Biochemist: The target is a NIPSNAP domain-containing protein from Hymenobacter: MLAYSTFQTLSAAEQQAYVKTWGIFMVTRPVGSFIVDLYFLEAGYYCEVWRQLPSTSVAFLRPFTEQAGLYPYLALINLPQDMLA

The starting minibinder is: MSLREEIRAIKRAVTDLVKFLFNYLKERFSKSGDEEVLEEIYRSLLSFADKVFRRALRNVERRYRERRR

Structure prediction before any mutation:
Amino acid sequence: MLAYSTFQTLSAAEQQAYVKTWGIFMVTRPVGSFIVDLYFLEAGYYCEVWRQLPSTSVAFLRPFTEQAGLYPYLALINLPQDMLA
Amino acid sequence: MSLREEIRAIKRAVTDLVKFLFNYLKERFSKSGDEEVLEEIYRSLLSFADKVFRRALRNVERRYRERRR
């Protein structure tokens, strides 16, 4: 399994192939005209695969190791309305 | 990688996600002291975690079955 620092040195095509082979898909979130797939890599980091709709072609990848990168996924949780104020 | 190892990785990933989100939300709402709000947050997170786990497990099992062919 590639370490995070090594993964960051790969080309976009190499990163995409690695994530497809070794990534553990977790969840999808919509962002405007994009669909974002979140993957976990066993070495202890994450990678988002951003796809442009309607083609679903990969636009770019966004790797991160900090758990703060998970903040956007709060939007997928149904929260009581009074917490949104 | 064996199926068991992949399932263990899913459990770790989902657990870490839920712990982060719960701690974030708990920090925001702990000052209110409203136990009903905290319980609702917890139930919502458990529902989300179940959905993520079930989806990830199906995908790993499918991939494992395809390798056996």

Structural biologist: All structures and outcomes here come from computation, not from measurement.

Biochemist: What does M1N+F29D do? The binder's Met1 rests against target Glu42, and its Phe29 against target Met83.

Structural biologist: Predicted binding is weaker, and the binder cannot be placed reliably. Putting a charge where a ring met methionine may be costly, but the two edits are not separated.

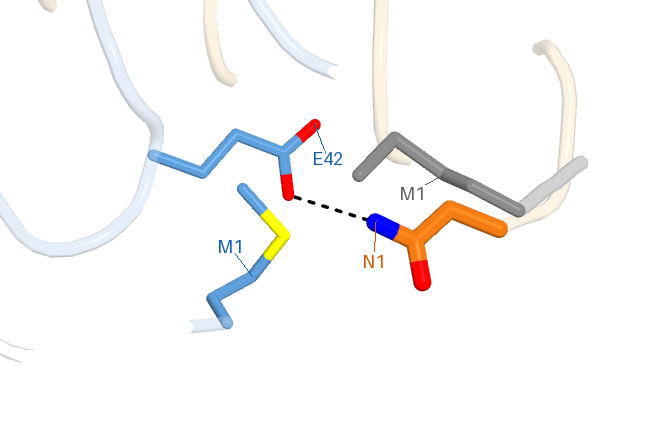
M1N with target Met1 and Glu42, showing the old side chain in gray, the new one in orange and target residues in blue. Dashes in these pictures mark polar contacts in a single prediction; the description keeps to bonds found in a majority of the models.

Biochemist: And Y24R+R63M? Binder Tyr24 lies against target Tyr71 and Leu74, while binder Arg63 hydrogen-bonds to the target's Gly23 backbone.

Structural biologist: The calculation disfavors it and yields no dependable complex. Methionine cannot replace that hydrogen bond, and arginine may suit position 24 poorly; either could be responsible.

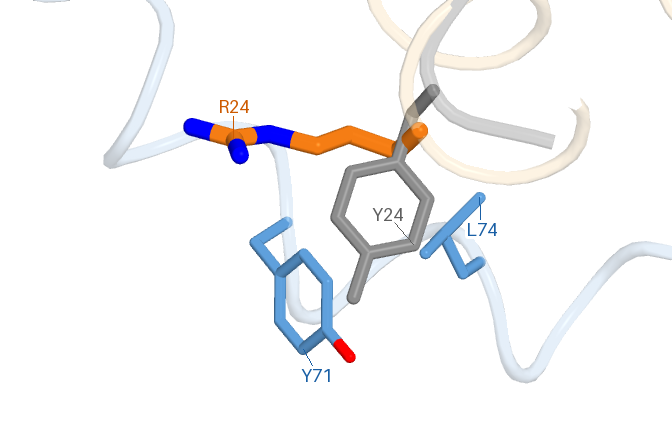
Y24R with target Tyr71 and Leu74.

Biochemist: What about Y24E alone, beside the same two target residues?

Structural biologist: Predicted affinity is much higher, making this the current lead. Glutamate still lies against target Tyr71 and Leu74. Binder Leu25 gains target Ile77, and binder Val52 loses target Val27. Perhaps glutamate's methylenes provide enough packing while its charge faces water, though the contacts hardly explain so large a gain.

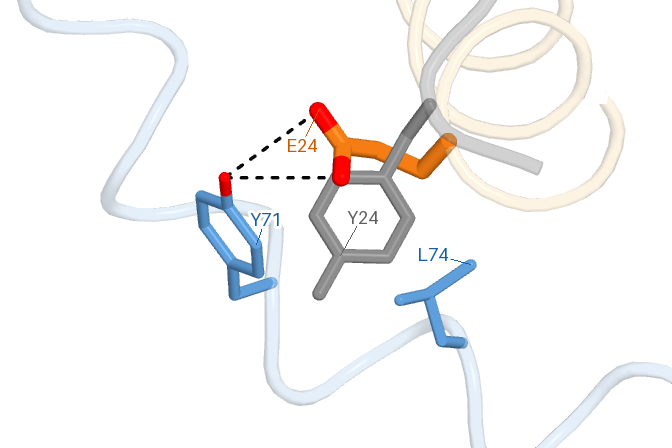
Y24E with target Tyr71 and Leu74.

Biochemist: Binder Phe29 now touches target Leu79 and Met83. How does F29Y fare?

Structural biologist: The predicted effect is positive, and the edit is kept. Tyrosine contacts target Leu79 and Leu84. It probably preserves aromatic packing on this hydrophobic loop while its hydroxyl tolerates exposure.

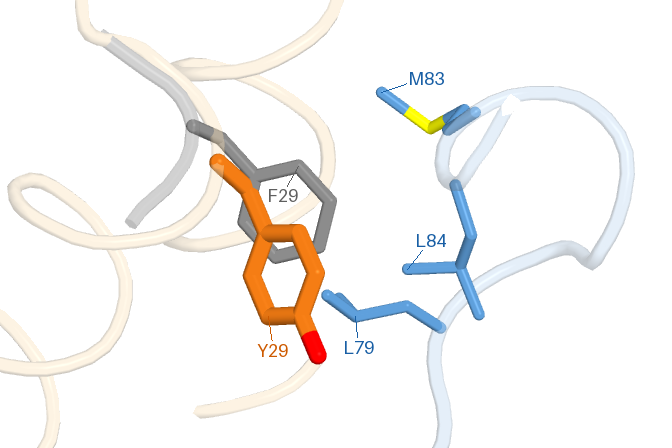
F29Y with target Leu79, Met83 and Leu84.

Biochemist: In the binder's second helix, Leu45 sits against target Ile77. What happens with L45A?

Structural biologist: Predicted binding is far weaker. Alanine only grazes that isoleucine, so the shorter side chain likely leaves a gap in the hydrophobic interface.

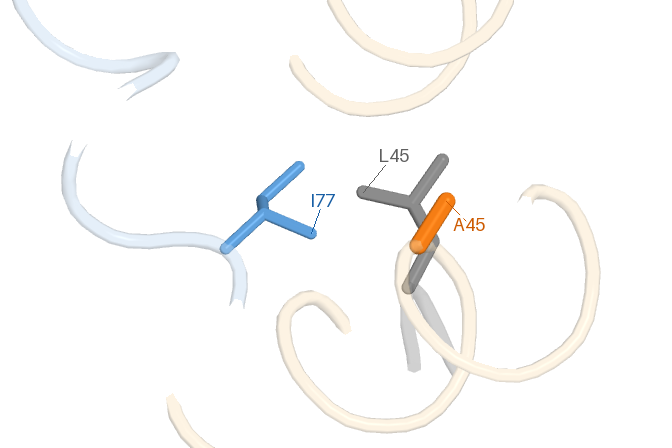
L45A with target Ile77.

Biochemist: A turn along, binder Phe48 meets target Val27, Leu76 and Ile77. What about F48Q?

Structural biologist: It is strongly disfavored by the calculation. No reliable binding arrangement emerges. The ring bridges nonpolar side chains from separate stretches of the target, a job a polar amide presumably cannot do.

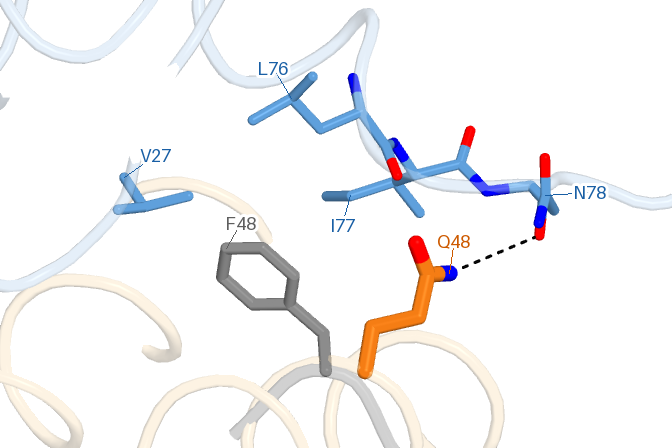
F48Q with target Val27, Leu76, Ile77 and Asn78.

Biochemist: What of N23R+V37Q? Binder Asn23 has no consistent partner, and binder Val37 touches target Met83.

Structural biologist: Predicted affinity is higher, and both edits carry forward. The new arginine hydrogen-bonds to target Gln67, while the glutamine stays against target Met83. Binder Arg67 also gains a hydrogen bond to the target's Thr21 backbone. The added bonds may help, but neither edit can be credited alone.

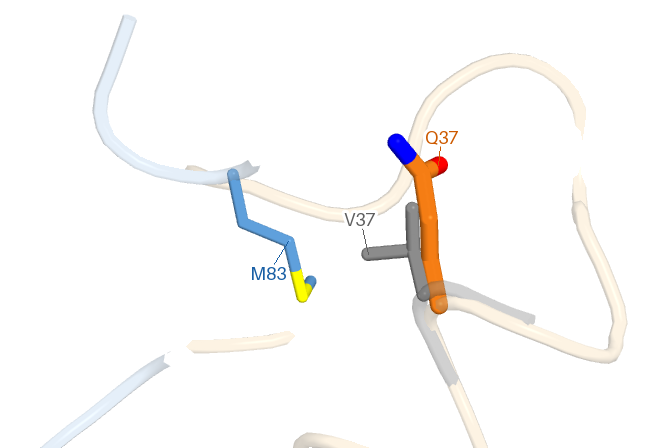
V37Q with target Met83.

Biochemist: Binder Glu24 still rests on target Tyr71 and Leu74. How does E24L compare?

Structural biologist: The predicted effect is negative, so glutamate stays. Leucine keeps both partners. Elsewhere the binder gains contacts with target Ile24 and Trp22 and loses others with target Met83 and Leu84. With glutamate favored over both tyrosine and leucine, this position seems to prefer an acidic tip, though no contact shows why.

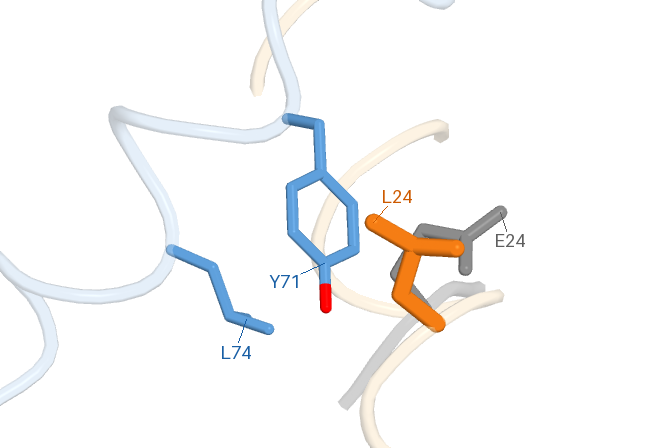
E24L with target Tyr71 and Leu74.

Biochemist: And F20S? Binder Phe20 covers Gln67, Leu70 and Tyr71 on a target helix.

Structural biologist: Predicted affinity is much lower. Serine touches and hydrogen-bonds to target Gln67 but misses the other two. Binder Leu21 picks those up while losing target Tyr73 and Ile77, and binder Ile10 loses target Ile24. A hydrogen bond apparently cannot replace the ring's broad nonpolar surface.

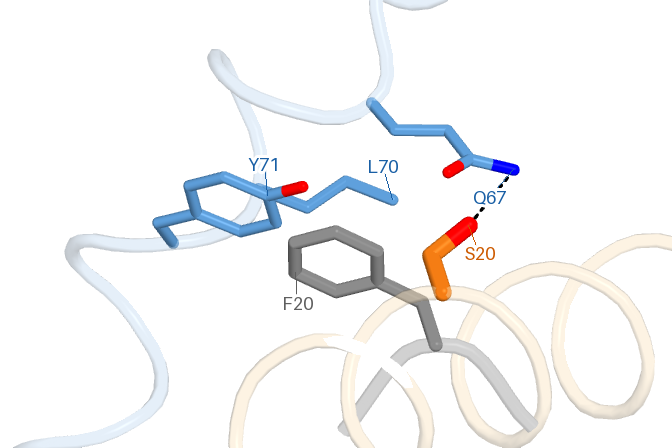
F20S with target Gln67, Leu70 and Tyr71.

Biochemist: What does A9I+A13G+D16N+N59H do? Binder Ala9 touches target Glu42, and binder Ala13 meets target Met26 and Phe40. Binder Asp16 just brushes target Tyr46 and Gln67, as binder Asn59 does target Phe25.

Structural biologist: The calculation favors this variant, which becomes the current lead. The isoleucine reaches target Ile24, Phe40 and Glu42. Both the glycine backbone and the new asparagine hydrogen-bond to target Tyr46, and the histidine settles on target Phe25. Binder Val14 and Val52 gain target Met26 and Val27, respectively. Glycine may let the helix approach the target's strands while isoleucine fills space nearby, but the individual contributions are unresolved.

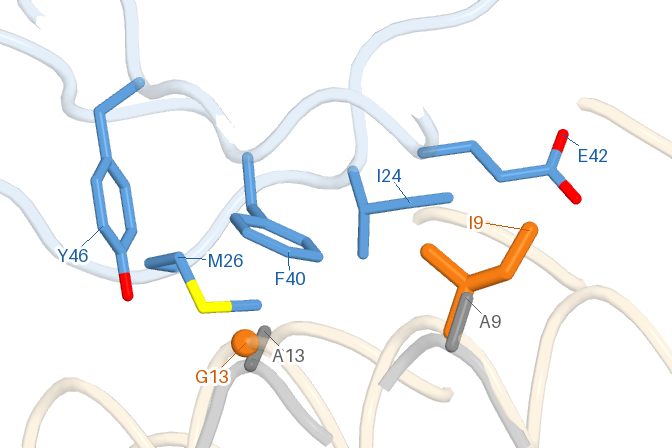
A9I+A13G with target Ile24, Met26, Phe40, Glu42 and Tyr46.

Biochemist: Binder Glu6 skims target Ile24. What about E6D?

Structural biologist: Predicted binding is about the same, so the current lead stands. Aspartate has no lasting contact. Binder Glu5 comes near the like-charged target Glu42, and binder Arg63 loses its bond to the target's Lys20 backbone, apparently at little net cost.

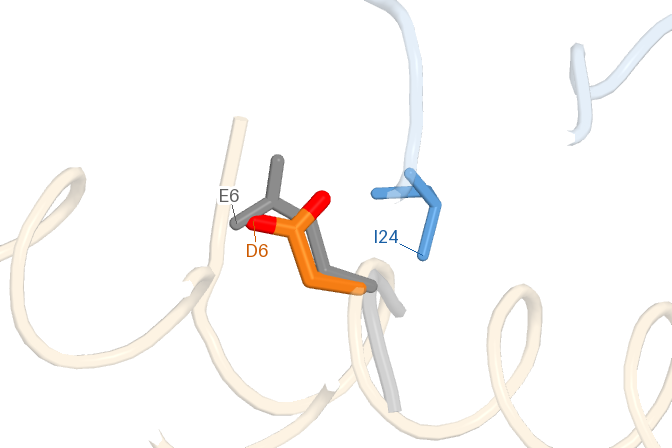
E6D with target Ile24.

Biochemist: And M1S? The binder's Met1 now lies against the target's Met1 and Trp22.

Structural biologist: The predicted effect is neutral, and the edit is not kept. Serine finds no stable partner, so these terminal contacts look dispensable. That casts suspicion on F29D in the first variant, although the background and the replacement at position 1 differ.

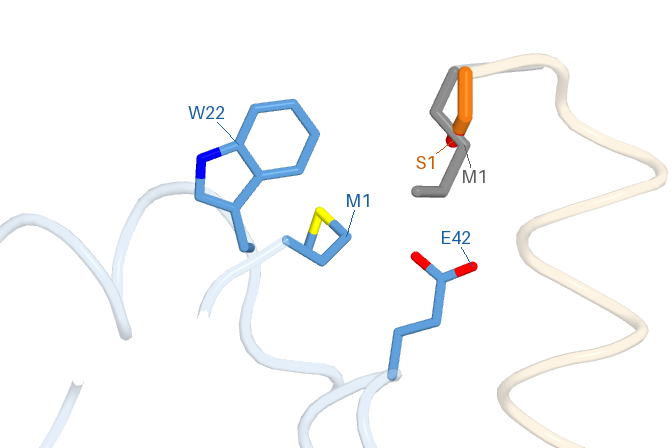
M1S with target Met1, Trp22 and Glu42.

Biochemist: How about I41M+R43E? Binder Ile41 contacts target Met83, while binder Arg43 has no regular partner.

Structural biologist: Predicted binding is weaker. The new methionine touches target Leu79 instead, and the glutamate remains unengaged. Binder Gln37 and Glu40 lose target Met83, and binder Tyr29 loses target Leu84. Disturbed packing around the target's tail is a plausible cause, though the charge reversal could contribute.

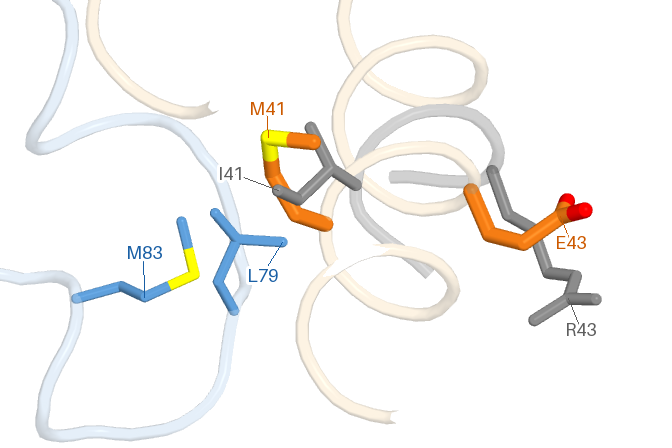
I41M+R43E with target Leu79 and Met83.

Biochemist: What happens with L17Y+E40Q+R55F+R63L? In the binder, Leu17 touches target Leu70, Glu40 touches target Pro80 and Met83, and Arg55 touches target Phe25. Binder Arg63 lies on target Trp22 and hydrogen-bonds to the target backbone at Lys20, Thr21 and Gly23.

Structural biologist: The predicted effect is strongly negative, with no trustworthy placement of the binder. Tyrosine might crowd position 17, and leucine cannot make arginine's side-chain hydrogen bonds, but no single edit can be blamed.

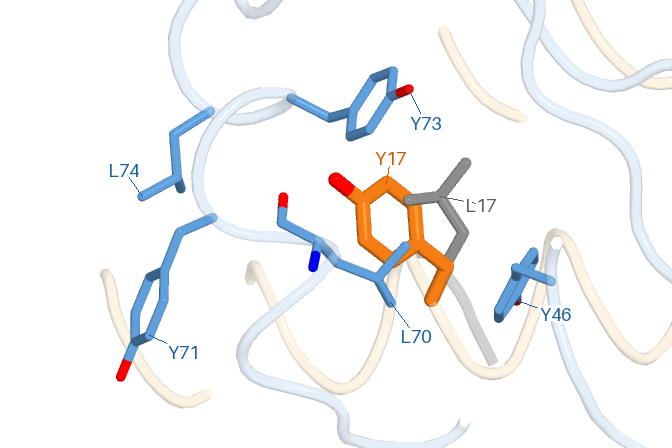
L17Y, with the variant laid onto the earlier design's pose, beside target Tyr46, Leu70, Tyr71, Tyr73 and Leu74.

Biochemist: Binder Arg28 lightly brushes target Tyr71 and Leu74. What does R28K do?

Structural biologist: Predicted affinity hardly moves, and arginine stays. Lysine makes no persistent contact, suggesting a peripheral position.

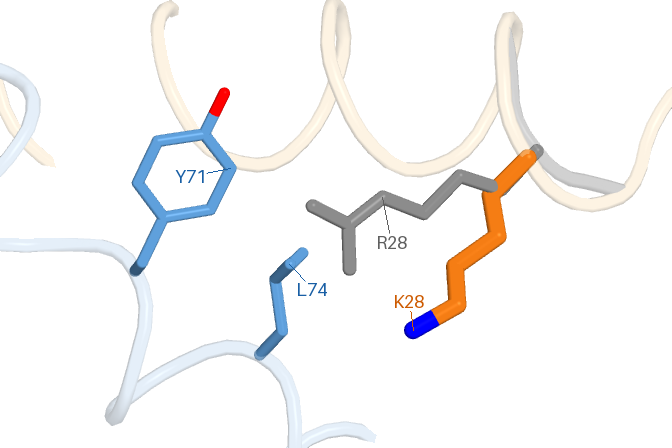
R28K with target Tyr71 and Leu74.

Biochemist: And S2T+I9L+I10A+S44A? Binder Ser2 has no steady partner. Binder Ile9 meets target Ile24, Phe40 and Glu42, binder Ile10 also meets target Ile24, and binder Ser44 hydrogen-bonds to the target's Asn78 backbone.

Structural biologist: The calculation shows no clear preference, so none is adopted. Threonine stays unengaged, leucine keeps the same partners, and both alanines make only glancing contact. Binder Asn16 loses its bond to target Tyr46. The lost interactions seem expendable, unless the edits offset each other.

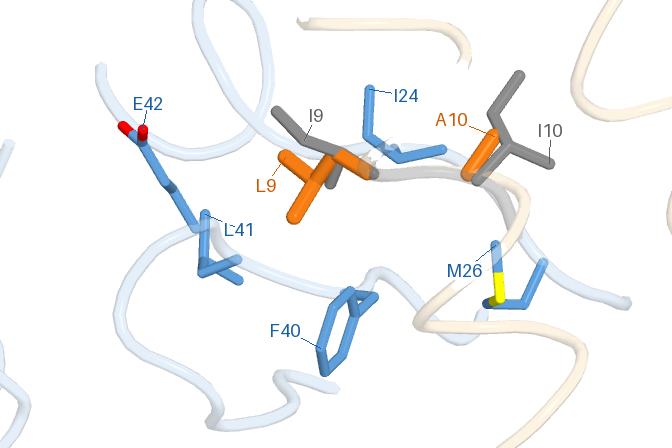
I9L+I10A with target Ile24, Met26, Phe40, Leu41 and Glu42.

Biochemist: What about S44A+V60I, changing that same serine along with binder Val60, which rests on target Ile24?

Structural biologist: Predicted binding is essentially unchanged, as is the current lead. Alanine skims target Ile77, Asn78 and Leu79, and the new isoleucine scarcely meets target Ile24. Again, the serine's hydrogen bond appears optional.

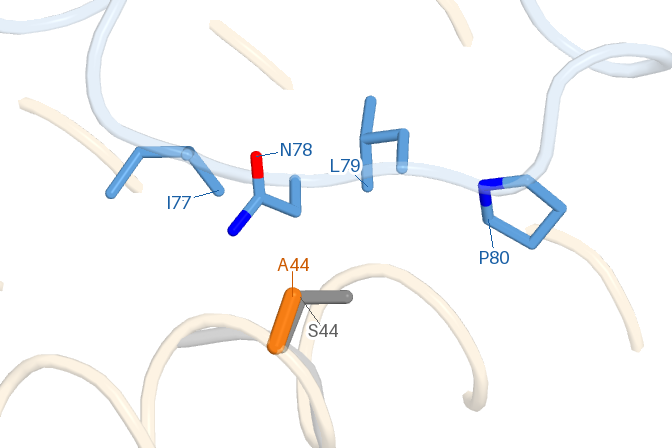
S44A with target Ile77, Asn78, Leu79 and Pro80.

Biochemist: How does D34S+R55E fare? Asp34, in the binder's loop, has no consistent contact, and binder Arg55 lies on target Phe25.

Structural biologist: Predicted affinity is similar, and neither edit is kept. Serine remains free, and glutamate only grazes target Phe25. Binder Tyr29 trades contact with target Leu84 for a hydrogen bond to the target's Met83 backbone. Position 55 seems not to need a positive charge.

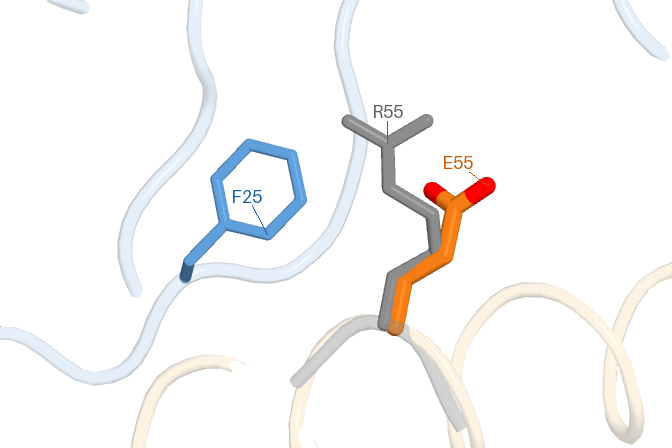
R55E with target Phe25.

Biochemist: And R12H? Binder Arg12 rests on target Phe40 and hydrogen-bonds to the target's Glu42 backbone.

Structural biologist: The predicted effect is negligible, so arginine remains. Histidine keeps the contact with target Phe40 without the hydrogen bond, which probably contributes little.

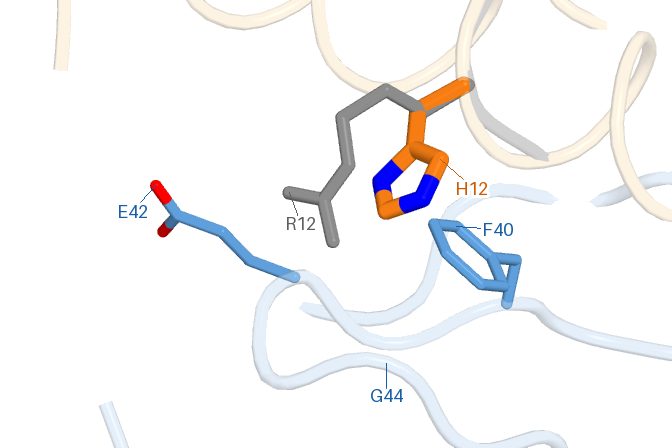
R12H with target Phe40, Glu42 and Gly44.

Biochemist: Which design comes out best overall?

Structural biologist: The one carrying A9I+A13G+D16N+N23R+Y24E+F29Y+V37Q+N59H, with a confidently modelled interface and much stronger predicted binding than the start: MSLREEIRIIKRGVTNLVKFLFRELKERYSKSGDEEQLEEIYRSLLSFADKVFRRALRHVERRYRERRR

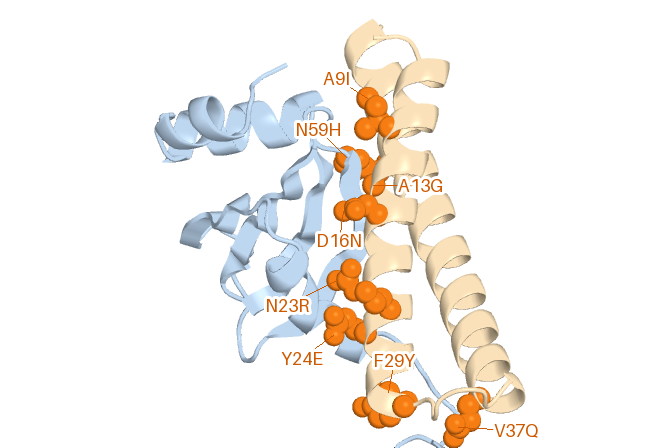
The final complex, with the target in pale blue, the binder in pale orange and side chains that differ from the start as orange spheres.

Biochemist: What does this target want from a binder?

Structural biologist: The predictions favor large hydrophobic side chains at the center: binder Phe20 against target Leu70 and Tyr71, and binder Leu45 and Phe48 around target Ile77. They prefer glutamate at binder position 24, and tyrosine at 29 against the target's tail.

Two sets of binder residues are favored as groups: Arg23 with Gln37, and Ile9, Gly13, Asn16 and His59 along the target's strands. Binder positions 1, 6, 12, 28, 44 and 55 appear tolerant of the replacements tried, even where a hydrogen bond disappears.

Above all, the predictions argue against small or polar replacements at binder positions 20, 45 and 48. They also favor keeping binder Leu17, Ile41 and Arg63 and avoiding aspartate at 29 or arginine at 24, though that evidence comes only from combined edits.